The starting design is a 72-residue helical minibinder set against a bacterial arsenate reductase of the glutaredoxin-dependent type. Its second and third helices lie along a target helix that mixes acidic and hydrophobic side chains. Nothing here comes from experiment: structures and binding effects alike are computational predictions.

Target sequence: MQDIQIWHNQNCSKSQDAMALLDMKDIKAKVRNYLEDSPTKAELKDVLKKLNIKAKELIRDNEELYVTLDLENENDEEKLIDIMVQNPILIQRPIIIKGQKAVIARPIENLKELLNEF

Starting binder: SIPRLRAAIREFRAELAQYASDPEARQYIRKMDELLDKLARLDPADPAGFHQLAGLFMRLRAFAEEDVLAKQ

Computed backbone of the complex, before any changes:
């Protein structure tokens, strides 16, 4: 069985849905409480590569800090990554990492597809 | 409460048992049995543990309603 990791926020319904789906599939994922155990810059770059998205696509645009820091108008990839490292609340959740692939389980079907690789 | 959650899990397990020929239903039945076991081992003074098990049940029930019951 491949090692699976989830970047989890227990106060987030979508993150709890992902945890329940992993349990249903009998998958013992490594749980990263990323708000308490903040990702390093290297980890964040790695997850962006596995997600195959740009940094801005990983940023939660409904956070007050998104407006305060004017992130809508920030296009410097490295700066956006540094901002997420310094402010983990900005990182979209949940993220599920399986080998060289990752998904954001929004919607939950993204996780179903990752787990049902044919 | 623990008795009410136990009863709800047992009731839903019994509902799933009607579809035991379906492999997905059997998987959800196994998960209901796992929940009952975890609930039996839960420290009564652990409200966080109770909340987590209740939340897991509600989500697994919703998944099973879609994956098993809605297809009948």
């Amino acid at each position: 069985m491949q090692d699976i990791q989830i970047w989890h926020n227990q106060n987030c319904s979508k993150s709890q849905d992902a945890m329940a789906l992993l349990d249903m599939k009998d998958i013992k994922a490594k749980v990263r409480n990323y708000l308490e155990d903040s990702p390093t810059k290297a980890e964040l770059k790695d997850v962006l590569k596995k997600l195959n998205i740009k940094a801005k696509e990983l940023i939660r645009d409904n956070e007050e800090l998104y407006v305060t820091l004017d992130l809508e108008n920030e296009n410097d990839e490295e700066k956006l990554i540094d901002i997420m490292v310094q402010n983990p609340i900005l990182i979209q959740r949940p993220i599920i990492i399986k080998g060289q692939k990752a998904v954001i389980a929004r919607p939950i079907e993204n996780l179903k597809e990752l787990l049902n690789e044919f | 409460s623990i008795p009410r959650l136990r009863a709800a899990i047992r009731e839903f397990r019994a509902e799933l048992a009607q579809y035991a020929s379906d492999p997905e239903a059997r998987q959800y039945i196994r998960k209901m049995d796992e929940l009952l076991d975890k609930l039996a081992r839960l420290d009564p003074a652990d409200p966080a543990g109770f909340h987590q098990l209740a939340g897991l049940f509600m989500r697994l029930r919703a998944f099973a309603e879609e994956d098993v019951l809605a297809k009948q």

On binder helix 3, R59 forms a salt bridge with target D17, hydrogen-bonds to S13 and lies along Q16 and A20. Binder L56, L60 and F63 together cover the target's hydrophobic A20, L21 and M24. On binder helix 2, Y28 rests on target M24, K31 pairs with target D23 and D26, and Q27 hydrogen-bonds to D26 and the backbone of M24. Binder E34 sits near the same aspartates despite sharing their charge.

Q27R is predicted to bind worse than the starting design. The arginine rests on target M24 and forms a salt bridge with D26, but the glutamine's hydrogen bonds are gone, and binder K31 no longer lies against M24. The new charge pair apparently does not repay those losses, and Q27 stays.

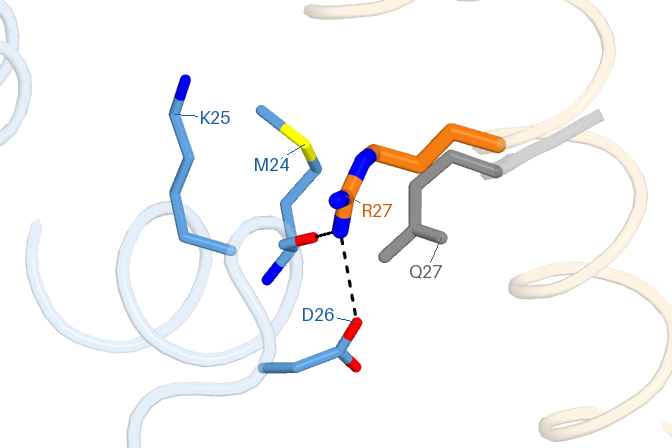
Q27R beside target M24, K25 and D26, with the old side chain in gray, the new one in orange and target residues in blue. Throughout, dashed lines are the polar contacts of just the one model drawn; the text follows the consensus of the predictions, so the two can differ.

In the modelled complex, the G55D mutant binds more favorably than the starting design. The glycine, on helix 3, has no lasting contact with the target, and the aspartate only grazes target Q16. Elsewhere, binder R59 gains a hydrogen bond to the backbone of target S13, while binder Q27 and L60 settle against M24 and A20 respectively. Glycine is a poor helix former, so replacing it may steady helix 3. G55D is carried forward as the best design so far.

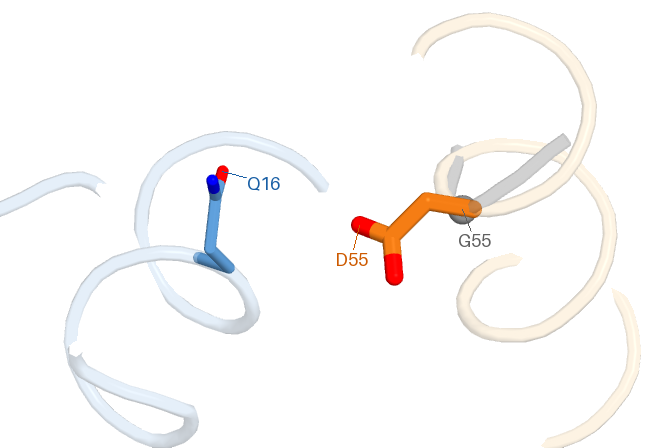
G55D with target Q16.

In this binder, P3E/D37E/D55Q is predicted to reduce binding sharply. Binder positions 3 and 37 make no stable target contact before or after, and Q55 gives up the light touch on target Q16. Binder D67 loses a salt bridge to target K112, although binder R30 gains one to D26. These shifts do not readily explain so large a drop, and no single substitution can be blamed.

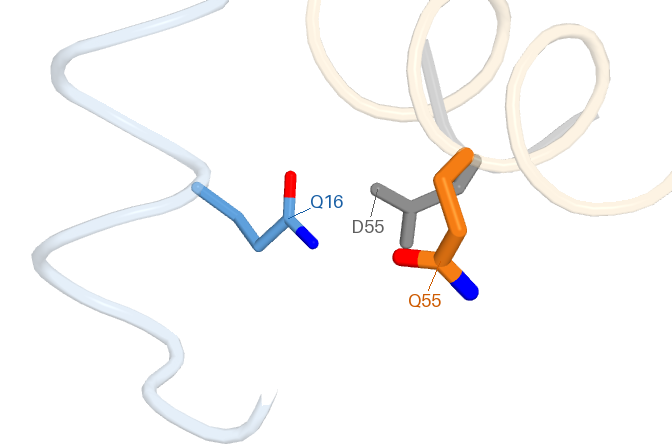
D55Q with target Q16.

Q27R/A48E/L60Y is computed to be a probable impairment, and a large one. Binder R27 lacks the glutamine's hydrogen bonds, and E48 stays clear of the target. The bulkier Y60 keeps target M24 and hydrogen-bonds to D23 but leaves A20, while binder K31 loses its salt bridge to D23. Q27R was unfavorable alone, so the tyrosine's share is uncertain.

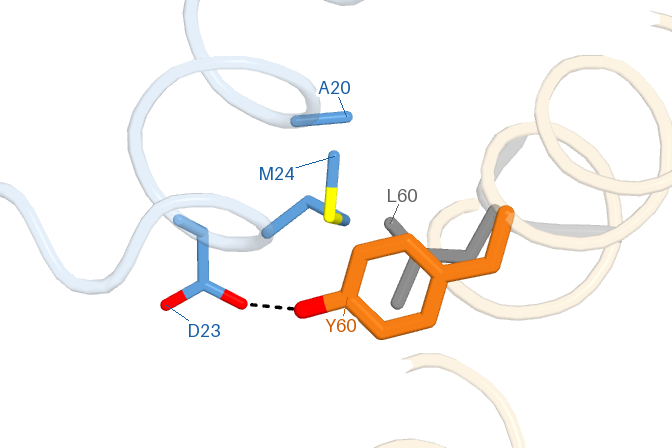
L60Y among target A20, D23 and M24.

The predicted outcome of Y28R is a loss of binding. The arginine still lies against target M24, but neighboring binder Q27 loses its packing there and its hydrogen bond to D26, and binder F63 draws away from target D17. An aromatic ring is probably a better partner for methionine than a flexible, charged chain.

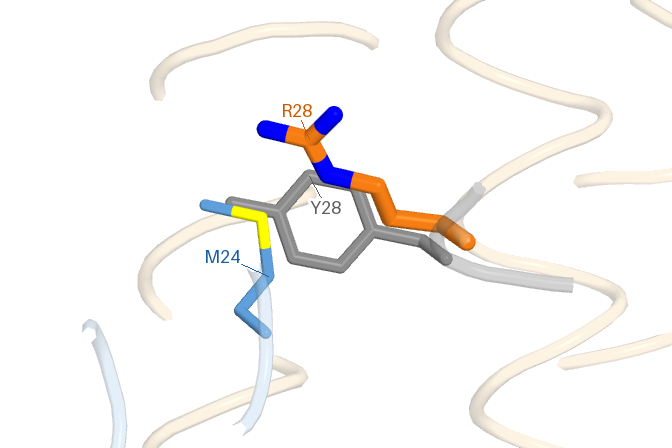
Y28R next to target M24.

Should the binder carry Y28H/L56Q/R59K, its affinity is expected to fall steeply. The mutant cannot be placed reliably on the target, so its contacts are unknown. In the best design so far, binder Y28 and L56 cover target M24 and A20, and R59 bonds to S13 and D17. More polar replacements may suit the hydrophobic patch poorly, and lysine cannot reproduce arginine's spread of hydrogen bonds, but these effects are not separable.

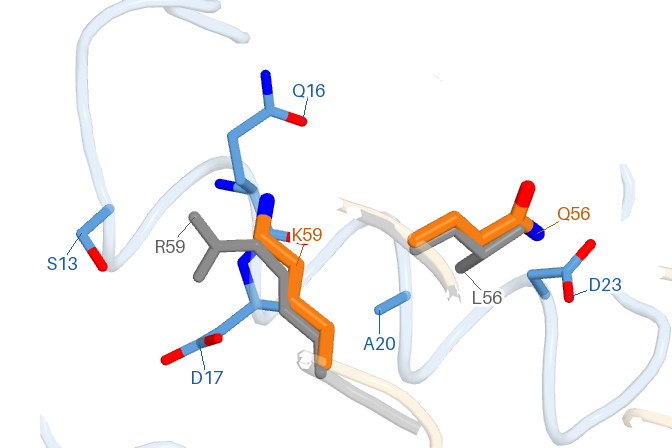
R59K and L56Q laid onto the earlier design's pose, with target S13, Q16, D17, A20 and D23.

For R59L/L60M/F63L, the prediction is much worse binding. Again no trustworthy arrangement of the complex emerges. Leucine at binder position 59 can supply neither the salt bridge to target D17 nor the hydrogen bonds to S13. The other substitutions reshape the surface that covered target A20, L21 and M24, so any of them could contribute.

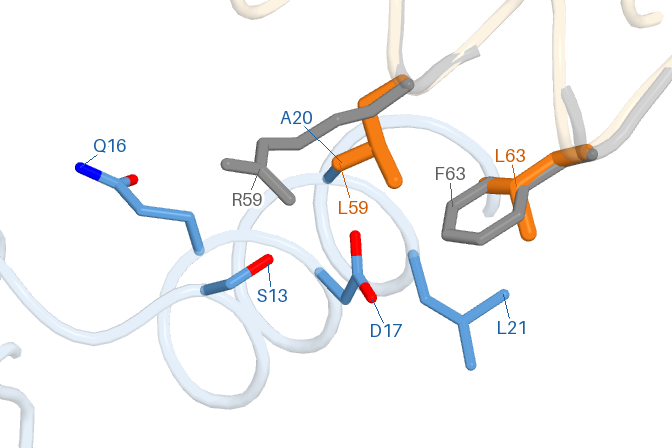
R59L and F63L superimposed on the earlier design's pose, with target S13, Q16, D17, A20 and L21.

Modelled with the target, the L60N mutant binds far less favorably than the best design so far. The leucine sits on target A20 and M24, whereas the asparagine hydrogen-bonds to target N62, with the binder docked differently. The two side chains are similar in size, which suggests that the original site depends on a nonpolar residue here.

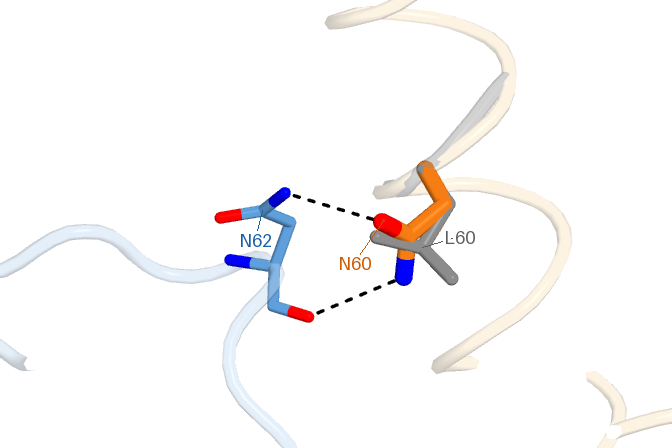
L60N with target N62, the old binder laid onto the new pose.

D55N/R59Y/F63W greatly reduces this binder's predicted binding, and leaves its placement unresolved. Tyrosine removes the positive charge that met target D17, tryptophan needs more room over A20 and L21 than phenylalanine, and asparagine neutralizes the side chain near Q16. Lost charge pairing and crowding are both plausible causes.

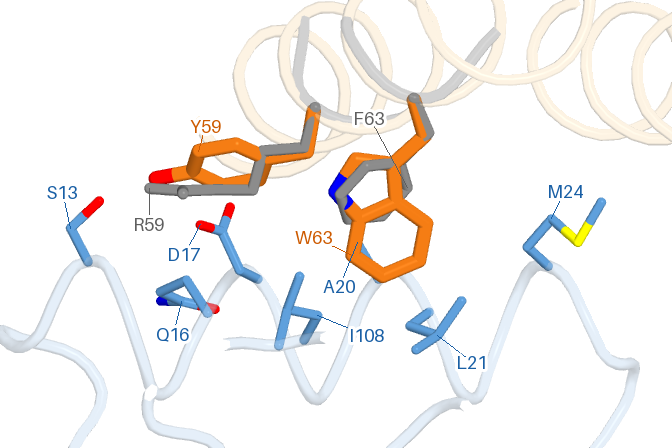
R59Y and F63W laid onto the earlier design's pose, with target S13, Q16, D17, A20, L21, M24 and I108.

D55G/L60M/R61A models as a probable impairment. With glycine back, the touch on target Q16 disappears, as does the hydrogen bond from binder R59 to the backbone of S13. Binder M60 keeps target M24 but trades A20 for D23, and binder position 61 has no steady partner either way. A new salt bridge from binder E66 to target K112 does not compensate. Undoing G55D may account for some of the loss.

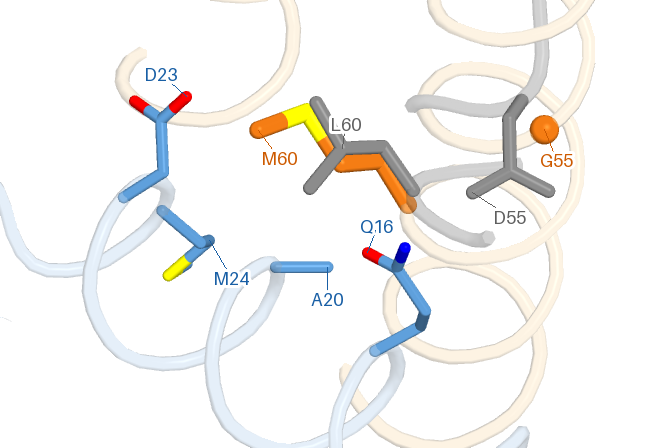
L60M and D55G with target Q16, A20, D23 and M24.

The computed outcome of Q27M is a large loss of binding. Methionine keeps the packing on target M24 but cannot make the glutamine's hydrogen bonds to that residue's backbone and to D26. Binder L60 also leaves target A20 and binder D67 parts from K112, though binder R30 picks up D26. Together with Q27R, this suggests that a polar amide suits the position better than either replacement.

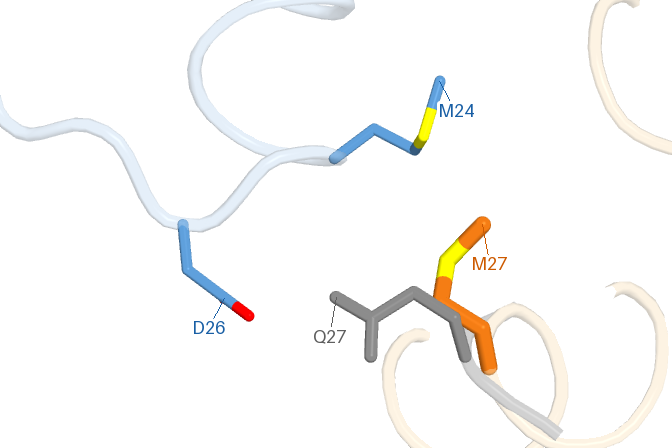
Q27M beside target M24 and D26.

Should the binder carry L60I, its predicted affinity holds about steady. Isoleucine stays on target M24 but not A20, and binder Q27 loses its hydrogen bonds. Meanwhile binder K38 forms a salt bridge with target D23, and binder L56 leans on the same residue. The changes seem to cancel, so the Q27 bonds are evidently not indispensable. The G55D design remains the best so far.

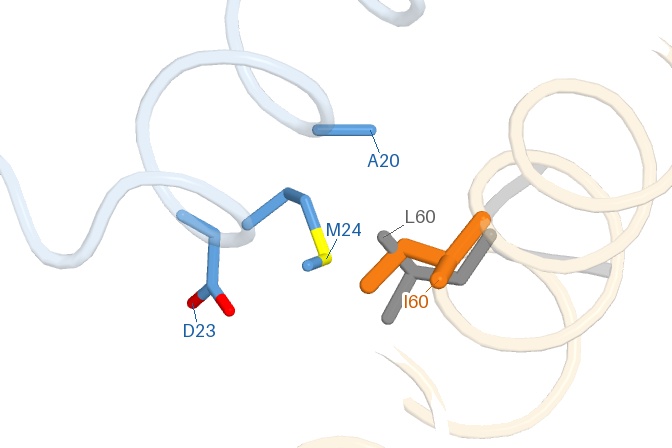
L60I among target A20, D23 and M24.

For Q27H/K31Y/L56R, the computed call is much worse, with no dependable model of the complex. Binder K31 had paired with target D23 and D26, which a neutral tyrosine cannot do by charge. L56R puts a long, charged chain where leucine covered target A20, and Q27H alters another partner of D26. Their separate costs are unknown.

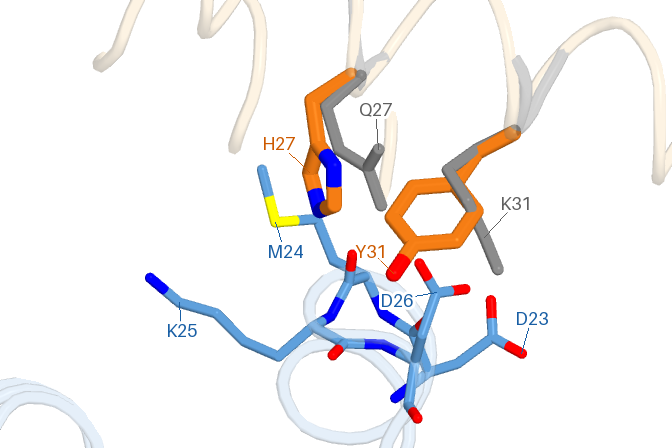
K31Y and Q27H superimposed on the earlier design's pose, with target D23, M24, K25 and D26.

In the modelled complex, the S21G mutant binds about as favorably as the best design so far. This binder position lies in a loop, where neither residue engages the target. Binder L56 gains contact with target D23 to no evident effect, and the substitution is not kept.

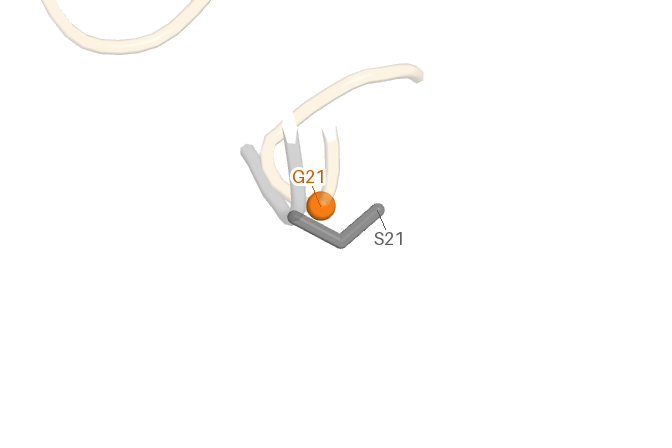
S21G, with no target residue near enough to draw.

In this binder, I2R does not appreciably alter predicted binding. The position is on helix 1, away from the interface, and the added charge finds no partner on the target. It too is left behind.

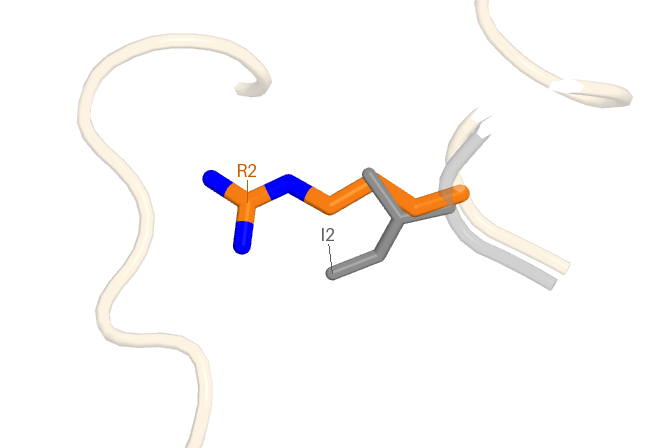
I2R, with no target residue within drawing range.

L56W/R59N/L60V is predicted to be a severe impairment, and the mutant finds no convincing fit. Asparagine is much shorter than arginine and has no charge to offer target D17. Tryptophan adds bulk at target A20, while valine shortens the reach toward M24. As with every other mutant that replaces binder R59, the accompanying substitutions obscure its individual cost.

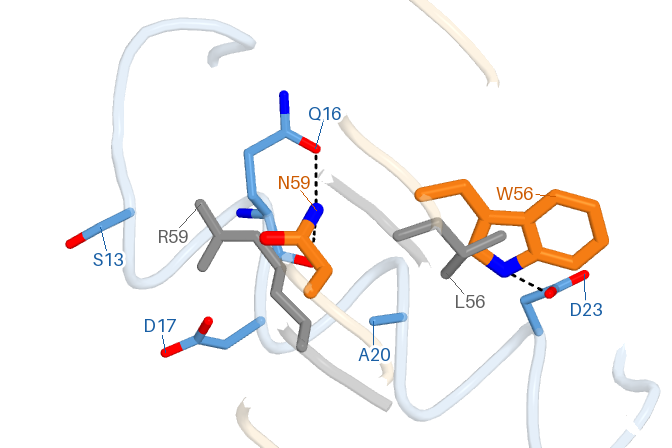
R59N and L56W with target S13, Q16, D17, A20 and D23.

The predicted outcome of L36A/K38R/L60I is a gain in binding. Where binder K38 only brushed target D23, R38 forms a salt bridge, and binder position 36 stays out of contact. As with L60I alone, I60 holds target M24 but not A20, binder L56 meets D23, and binder Q27 loses its hydrogen bonds, here along with its packing on M24. Since L60I alone changed little, the gain probably involves K38R or L36A. Arginine's broad charged group suits an aspartate, but an indirect effect of alanine cannot be excluded. All three substitutions are carried forward.

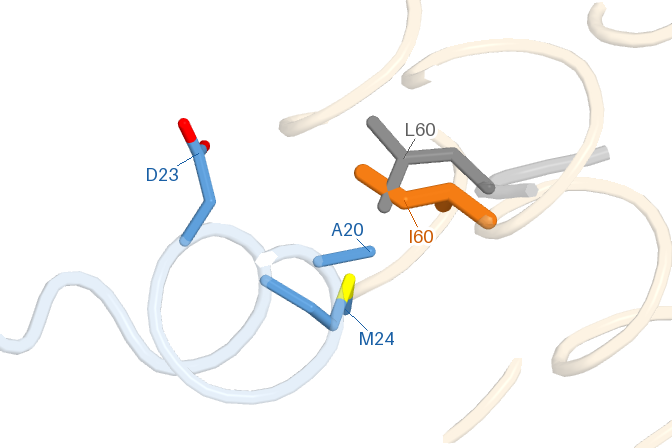
L60I, as part of L36A/K38R/L60I, with target A20, D23 and M24.

Should this new best design carry R38H, its affinity is expected to fall sharply. Histidine is shorter and mostly uncharged at neutral pH, and it makes no lasting contact where arginine paired with target D23. This single substitution supports the value of a long, positive side chain at binder position 38.

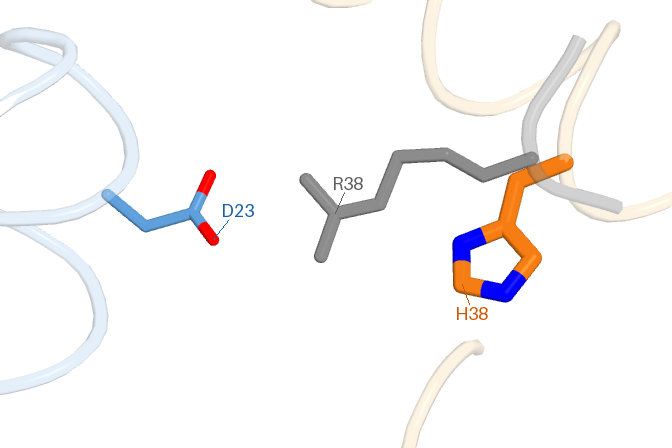
R38H with target D23.

The best design overall is L36A/K38R/G55D/L60I, predicted to bind far better than the start and with a confidently modelled interface: SIPRLRAAIREFRAELAQYASDPEARQYIRKMDELADRLARLDPADPAGFHQLADLFMRIRAFAEEDVLAKQ

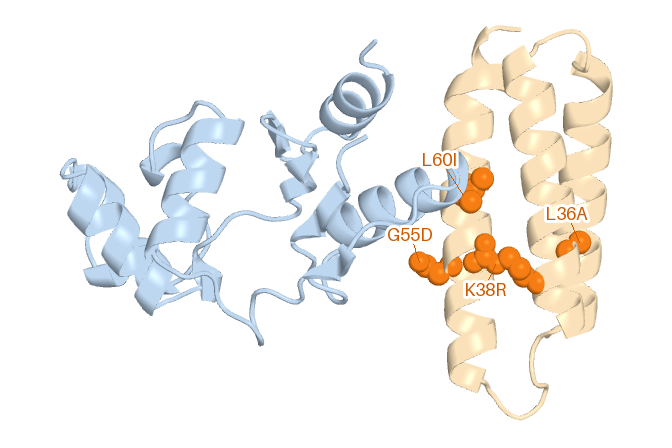
The whole final complex, with the target in pale blue, the binder in pale orange and side chains that differ from the start as orange spheres.

The predictions favor a binder that covers target A20, L21 and M24 with hydrophobic side chains and meets the surrounding aspartates with long, positive ones. The cover comes from binder Y28, L56, F63 and leucine or isoleucine at position 60. The charges come from binder R59 at target D17, binder K31 at D23 and D26, and binder R38 at D23. Support for binder K31, L56, R59 and F63 rests on their contacts and on combined substitutions only.

Aspartate is favored over glycine at binder position 55, and glutamine over arginine or methionine at 27, even though Q27 has no steady target contact in the final design. The changes to avoid are a small polar residue at binder position 60, arginine at 28, histidine at 38, and replacing several central contact residues at once.